# Antibody Fv mutations at the interface with a helix-turn-helix regulator

The target was a helix-turn-helix transcriptional regulator from Lactobacillaceae.

Target sequence: MSLKEIRKQRGITQLNLVDMLYEDKYIISATVISNFEHGKSIEIDTINRIAKVLNVPVEELYTDEIRASNSK

Starting Fv, numbered sequentially along each chain: VH: EVQLVESGGGLVQPGGSLRLSCAASGFDLNNHRIHWVRQAPGKGLEWVASIRPIRGSTSYADSVKGRFTISADTSKNTAYLQMNSLRAEDTAVYYCARENLVEIGGGYVFLFEYWGQGTLVTVSS VL: DIQMTQSPSSLSASVGDRVTITCRASQSVIGDNLAWYQQKPGKAPKLLIYSASILQSGVPSRFSGSRSGTDFTLTISSLQPEDFATYYCQQFHFTPSATFGQGTKVELK

All structures and binding changes were computed, and none was measured in the laboratory.

## The heavy-chain loops

Trial 1 introduced heavy F110Y in CDR-H3 of the starting design, which had no reliably modelled binding position and thus no assignable contacts. Computed binding was essentially unchanged, and the starting design was retained. The added hydroxyl left the complex just as poorly defined.

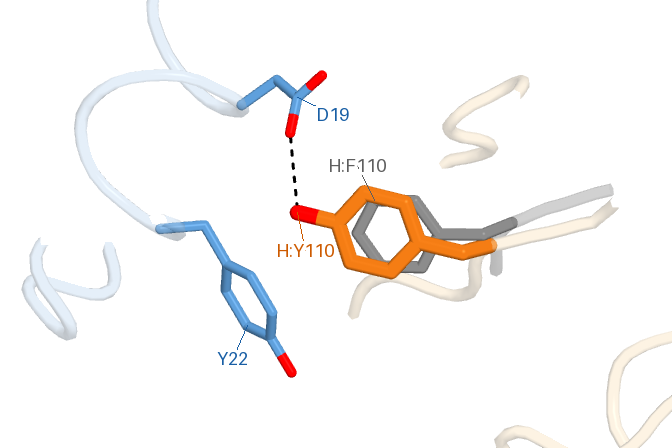
Heavy F110Y near target D19 and Y22, with the old side chain in gray, the new one in orange and target residues in blue. Only one of the repeated predictions is pictured each time, with dashes for its possible hydrogen bonds; only those that persist from model to model count as bonds in the text.

Trial 2 combined heavy R52L and R55K in CDR-H2 with heavy Y108E in CDR-H3, none of these positions having known partners. The variant was predicted to bind more weakly and was dropped. Its placement also remained uncertain, so contacts offered no explanation.

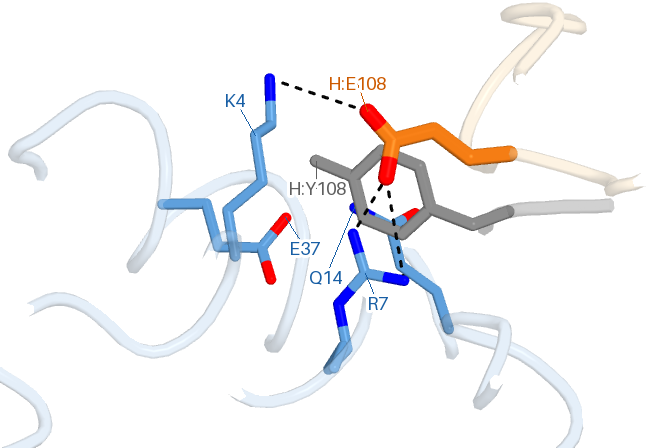
Heavy Y108E with target K4, R7, Q14 and E37, the old binder superimposed on the new pose.

Trial 3 made heavy R52L alone, again from the unplaced starting design. Computed binding went down, and the variant was discarded. Exchanging this charge for a hydrophobic side chain did not by itself produce a defined interface.

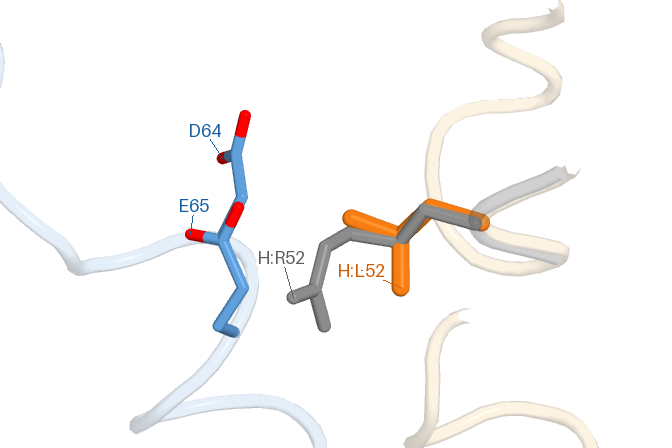
Heavy R52L with target D64 and E65, the old binder superimposed on the new pose.

Trial 4 joined heavy R52L to heavy N31Q in CDR-H1 and heavy I54L in CDR-H2, with no earlier contacts to compare. This combination was predicted to strengthen binding greatly and became the best design so far. A well-defined complex emerged, in which heavy Q31 lay against target N16, hydrogen-bonded to it through its own backbone, and also bonded to the backbone of target G11. Heavy L54 rested on target I12, N16 and M20, whereas heavy L52 only grazed target D19, M20 and E23. Glutamine's longer reach and leucine's different branching may have suited this surface. Given trial 3, the gain apparently required N31Q, I54L or both.

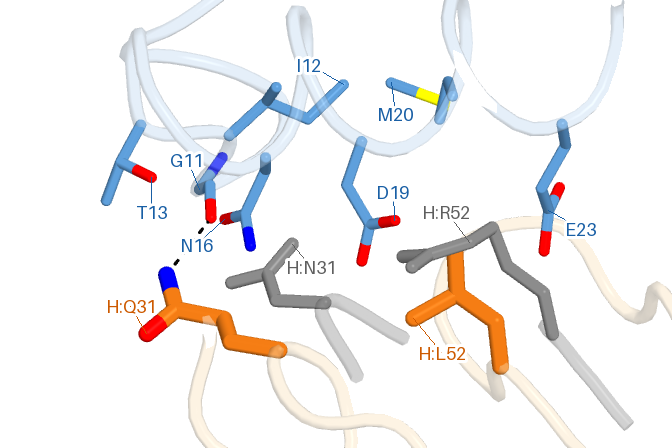
Heavy N31Q and R52L with target G11, I12, T13, N16, D19, M20 and E23.

Trial 5 made heavy L54P, replacing the leucine that covered target I12, N16 and M20. Computed binding fell sharply, and leucine was kept. The variant could not be placed reliably, probably because proline offers less hydrophobic reach and constrains the CDR-H2 backbone.

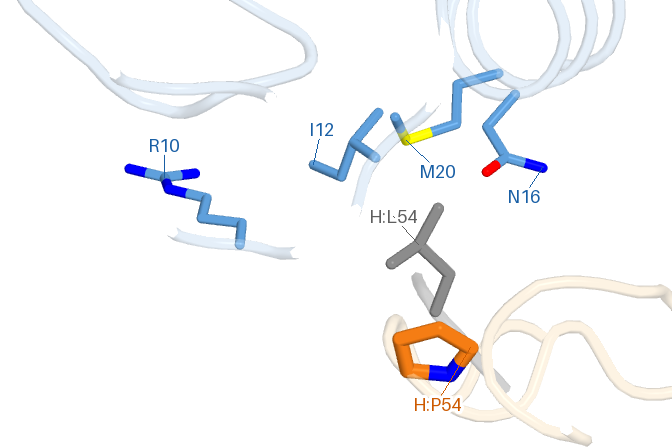
Heavy L54P with target R10, I12, N16 and M20, the variant superimposed on the earlier pose.

Trial 6 introduced heavy G106L at a CDR-H3 glycine that just brushed target S29. The mutation was expected to reduce affinity substantially and was rejected. The defined complex disappeared, which so small a contact did not explain. The loop may need a backbone conformation that glycine adopts more easily than leucine.

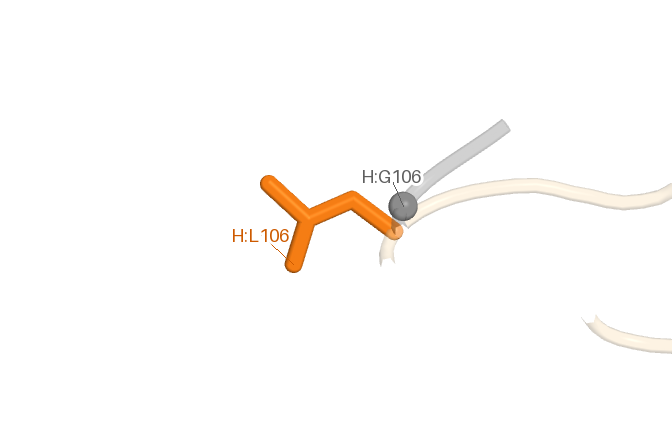
Heavy G106L superimposed on the earlier pose, with no target residue near enough to be drawn.

Trial 7 combined heavy L52I, S57D and F110Y. Heavy L52 had skimmed target D19, M20 and E23, heavy S57 had hydrogen-bonded to target E23, and heavy F110 had leaned on target Y22. The variant was predicted to bind much more weakly and was set aside. No dependable complex remained. Repulsion between the new aspartate and target E23 was plausible, but the other mutations could also have contributed; the neutral result for F110Y in trial 1 came from a design without a defined interface.

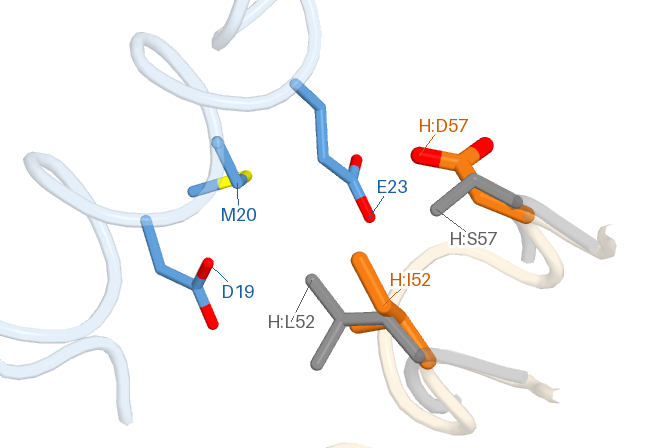
Heavy L52I and S57D with target D19, M20 and E23, the variant superimposed on the earlier pose.

## The light-chain loops and the acidic patch

Trial 8 made light F92R in CDR-L3, where the phenylalanine had no persistent contact with the target. Computed binding went up, making this the best design so far. Light R92 made only glancing contact with target D19 and Y22, but its surroundings shifted. Heavy E103 gained a hydrogen bond to target S29, and heavy Y108 gained contact with target I27 and a hydrogen bond to the backbone of target I28. Packing was lost between heavy Q31 and target N16, heavy R33 and target E23, and heavy Y108 and target L15. The benefit may have come from a positive charge near target D19, a reseated CDR-H3, or both.

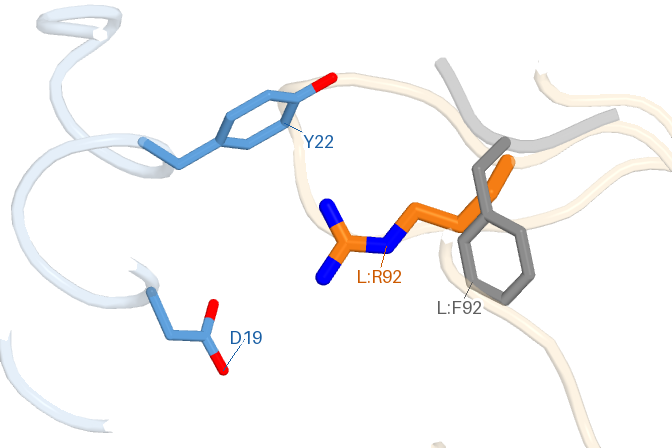
Light F92R with target D19 and Y22.

Trial 9 combined heavy R55S with light D32N in CDR-L1 and light T95N in CDR-L3. Heavy R55 had formed salt bridges with target E23 and D24, lain along target M20 and hydrogen-bonded to its backbone; neither light-chain residue had a lasting contact. The set was predicted to weaken binding markedly and was not carried forward. Heavy S55 retained only a faint contact with target M20, the new asparagines found no partners, and the heavy E103 and Y108 contacts gained in trial 8 vanished. Losing arginine's charge and length was the likeliest cause, although that mutation was not isolated.

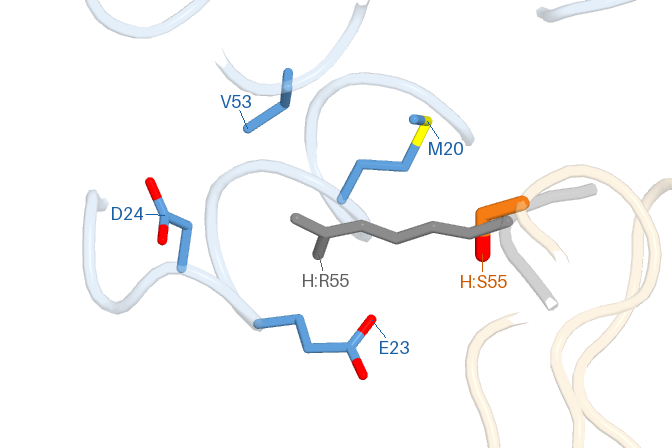
Heavy R55S with target M20, E23, D24 and V53.

Trial 10 introduced heavy N30F, light G31D and light H93D. Heavy N30, in CDR-H1, had only skirted target R10, and the light-chain residues had no consistent partners. The variant was predicted to bind more tightly and took over as the best design so far. Heavy F30 lightly touched target R10, G11 and I12, and both aspartates approached target Y22. Meanwhile, heavy L54 lost its packing against target I12, as did light P96 against target E23. These marginal changes did not clearly explain the gain or single out any mutation.

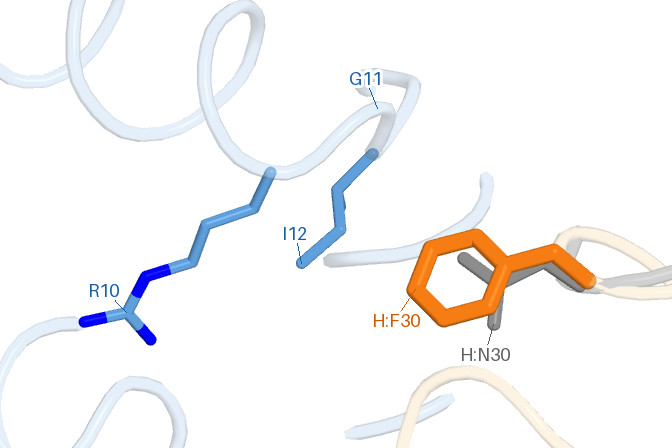
Heavy N30F with target R10, G11 and I12.

Trial 11 combined heavy R55L, heavy S57K and light P96V. Heavy R55 had engaged target M20, E23 and D24, heavy S57 had hydrogen-bonded to target E23, and light P96 had grazed that same glutamate. Computed binding dropped steeply, so the trial 10 design stood. Heavy L55 still contacted target M20, but without the salt bridges or backbone hydrogen bond. Heavy K57 formed a salt bridge with target E23, against which light V96 also settled. Heavy L54 shifted from target M20 to I12, and heavy Y108 lost its packing against target I28. Together with trial 9, this suggested that neither hydrophobic bulk nor a nearby lysine could stand in for heavy R55.

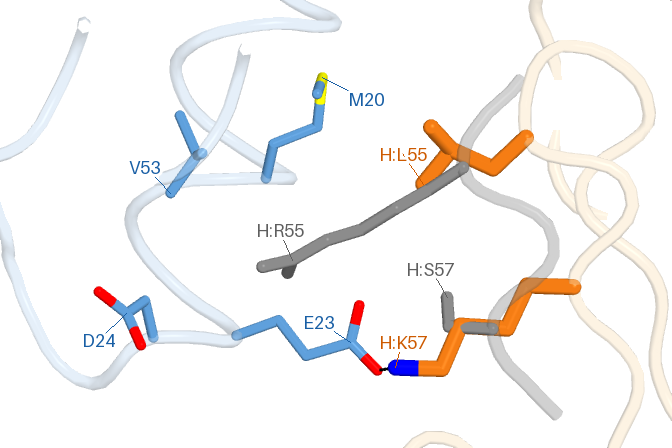
Heavy R55L and S57K with target M20, E23, D24 and V53.

## The surface around target Y22

Trial 12 made heavy L101W, heavy Y108L and light F94Y. Heavy L101 had rested on target L15 and D19, and light F94 on target Y22, K25 and I27. Heavy Y108 had covered target V18, Y22, I27 and I28 while hydrogen-bonding to the backbone of target I28 and A30. These mutations were expected to reduce affinity greatly and were discarded. The model no longer settled on a complex. Leucine lacks tyrosine's ring and hydroxyl, and the larger residues at the other positions may have crowded the interface.

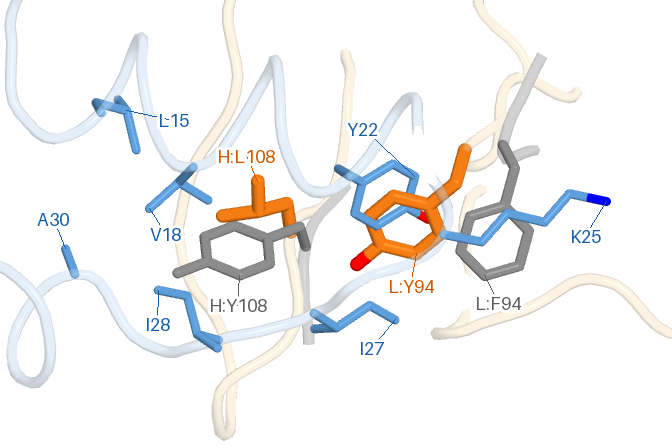
Heavy Y108L and light F94Y with target L15, V18, Y22, K25, I27, I28 and A30, the variant superimposed on the earlier pose.

Trial 13 altered the same residues, with the same starting contacts, through heavy L101A, heavy Y108F and light F94W. Computed binding again went down sharply, and none was kept. Placement was once more unreliable. Phenylalanine preserves the ring but cannot donate a side-chain hydrogen bond, alanine may have left a gap over target L15, and tryptophan may have fitted poorly. Their effects could not be separated.

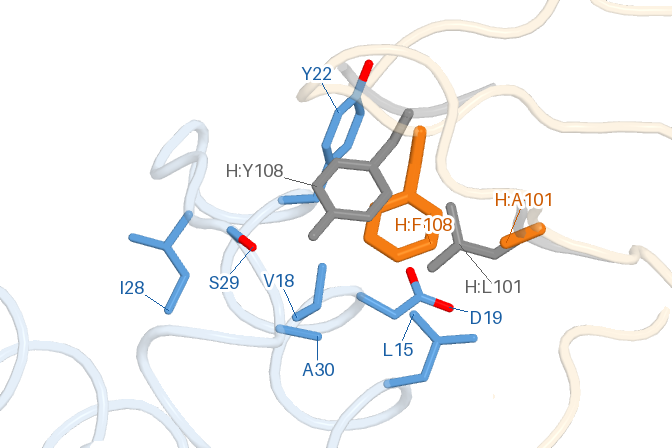
Heavy Y108F and L101A with target L15, V18, D19, Y22, I28, S29 and A30, the variant superimposed on the earlier pose.

Trial 14 combined heavy R33T, heavy L52N and light F94I. Heavy R33, in CDR-H1, had formed salt bridges with target D19 and E23; heavy L52 had brushed target D19, M20 and E23; and light F94 had lain against target Y22, K25 and I27. The variant was predicted to bind far more weakly and was rejected. It had no trustworthy position on the target, perhaps because it gave up both a charge facing the acidic patch and a ring beside target Y22.

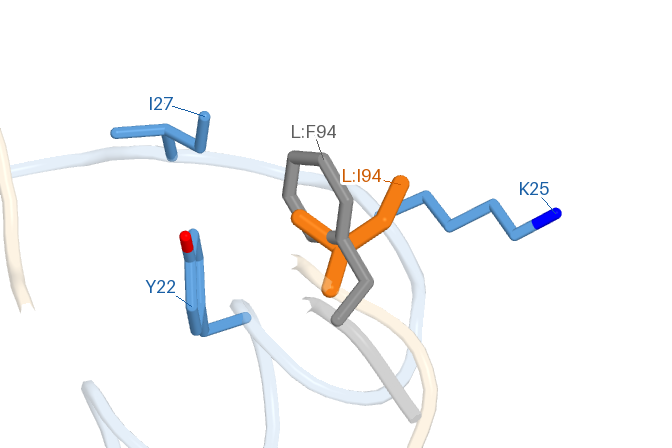
Light F94I with target Y22, K25 and I27.

Trial 15 introduced heavy F30Y, S57N and Y108W. Heavy F30 had skimmed target R10 to I12, heavy S57 had hydrogen-bonded to target E23, and heavy Y108 had bridged target V18 and Y22 to the loop spanning I27 to A30. Computed binding stayed about level, and the best design so far was unchanged. Heavy Y30 contacted target G11 and bonded to the backbone of target R10, while heavy N57 preserved the bond to target E23. Heavy W108 covered target L15, V18, Y22, S29 and A30 and kept the backbone bond to target I28, though not that to A30. Heavy E103 and light P96 gained packing against target S29 and E23, respectively. The substitutions probably preserved the essential chemistry, although offsetting effects remained possible.

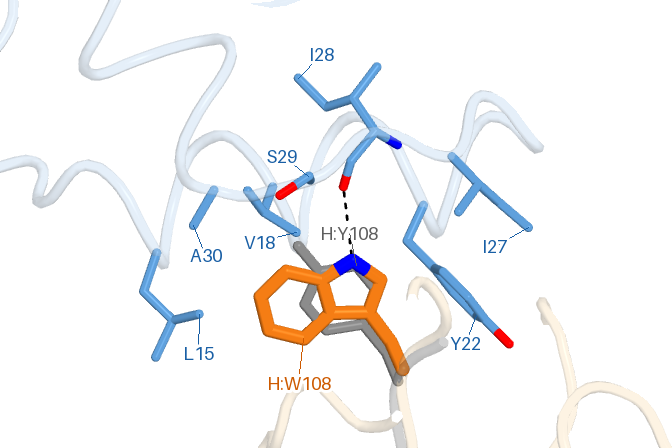
Heavy Y108W with target L15, V18, Y22, I27, I28, S29 and A30.

## The complete interface

The best design overall came from trial 10 and carried heavy N30F, N31Q, R52L and I54L with light G31D, F92R and H93D. It had a confidently modelled interface and was predicted to bind far more tightly than the starting design.

Final Fv: VH: EVQLVESGGGLVQPGGSLRLSCAASGFDLFQHRIHWVRQAPGKGLEWVASILPLRGSTSYADSVKGRFTISADTSKNTAYLQMNSLRAEDTAVYYCARENLVEIGGGYVFLFEYWGQGTLVTVSS VL: DIQMTQSPSSLSASVGDRVTITCRASQSVIDDNLAWYQQKPGKAPKLLIYSASILQSGVPSRFSGSRSGTDFTLTISSLQPEDFATYYCQQRDFTPSATFGQGTKVELK

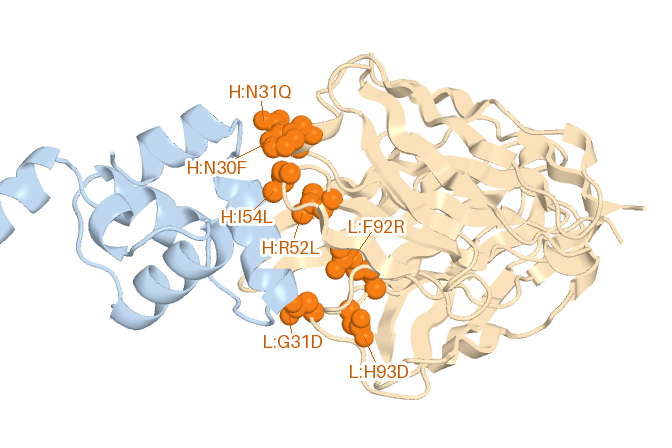
The final complex, with the target in pale blue, the binder in pale orange and side chains that differ from the start as orange spheres.

The predictions favored positive charge facing target D19, E23 and D24, supplied by arginines at heavy 33 and 55, with a small neutral hydrogen-bonding residue at heavy 57. Light R92 helped at the edge of this patch. Heavy E99 remained close to the like-charged target D19, a possible liability that was never tested.

Around target V18, Y22 and I27, they favored aromatic rings: phenylalanine at light 94 and heavy 110, and at heavy 108 a tyrosine, or possibly tryptophan, able to hydrogen-bond to the target backbone at I28. Leucines at heavy 54 and 101 covered target M20 and L15, respectively, while heavy Q31 and E103 supplied hydrogen bonds at either end of the site.

The predictions most clearly disfavored proline at heavy 54 and leucine in place of heavy G106, each tested alone. On the less direct evidence of combined mutations, they also argued against removing the arginines at heavy 33 and 55, placing an acid at heavy 57, reshaping heavy L101 or light F94, and leaving heavy 108 without a hydrogen-bond donor.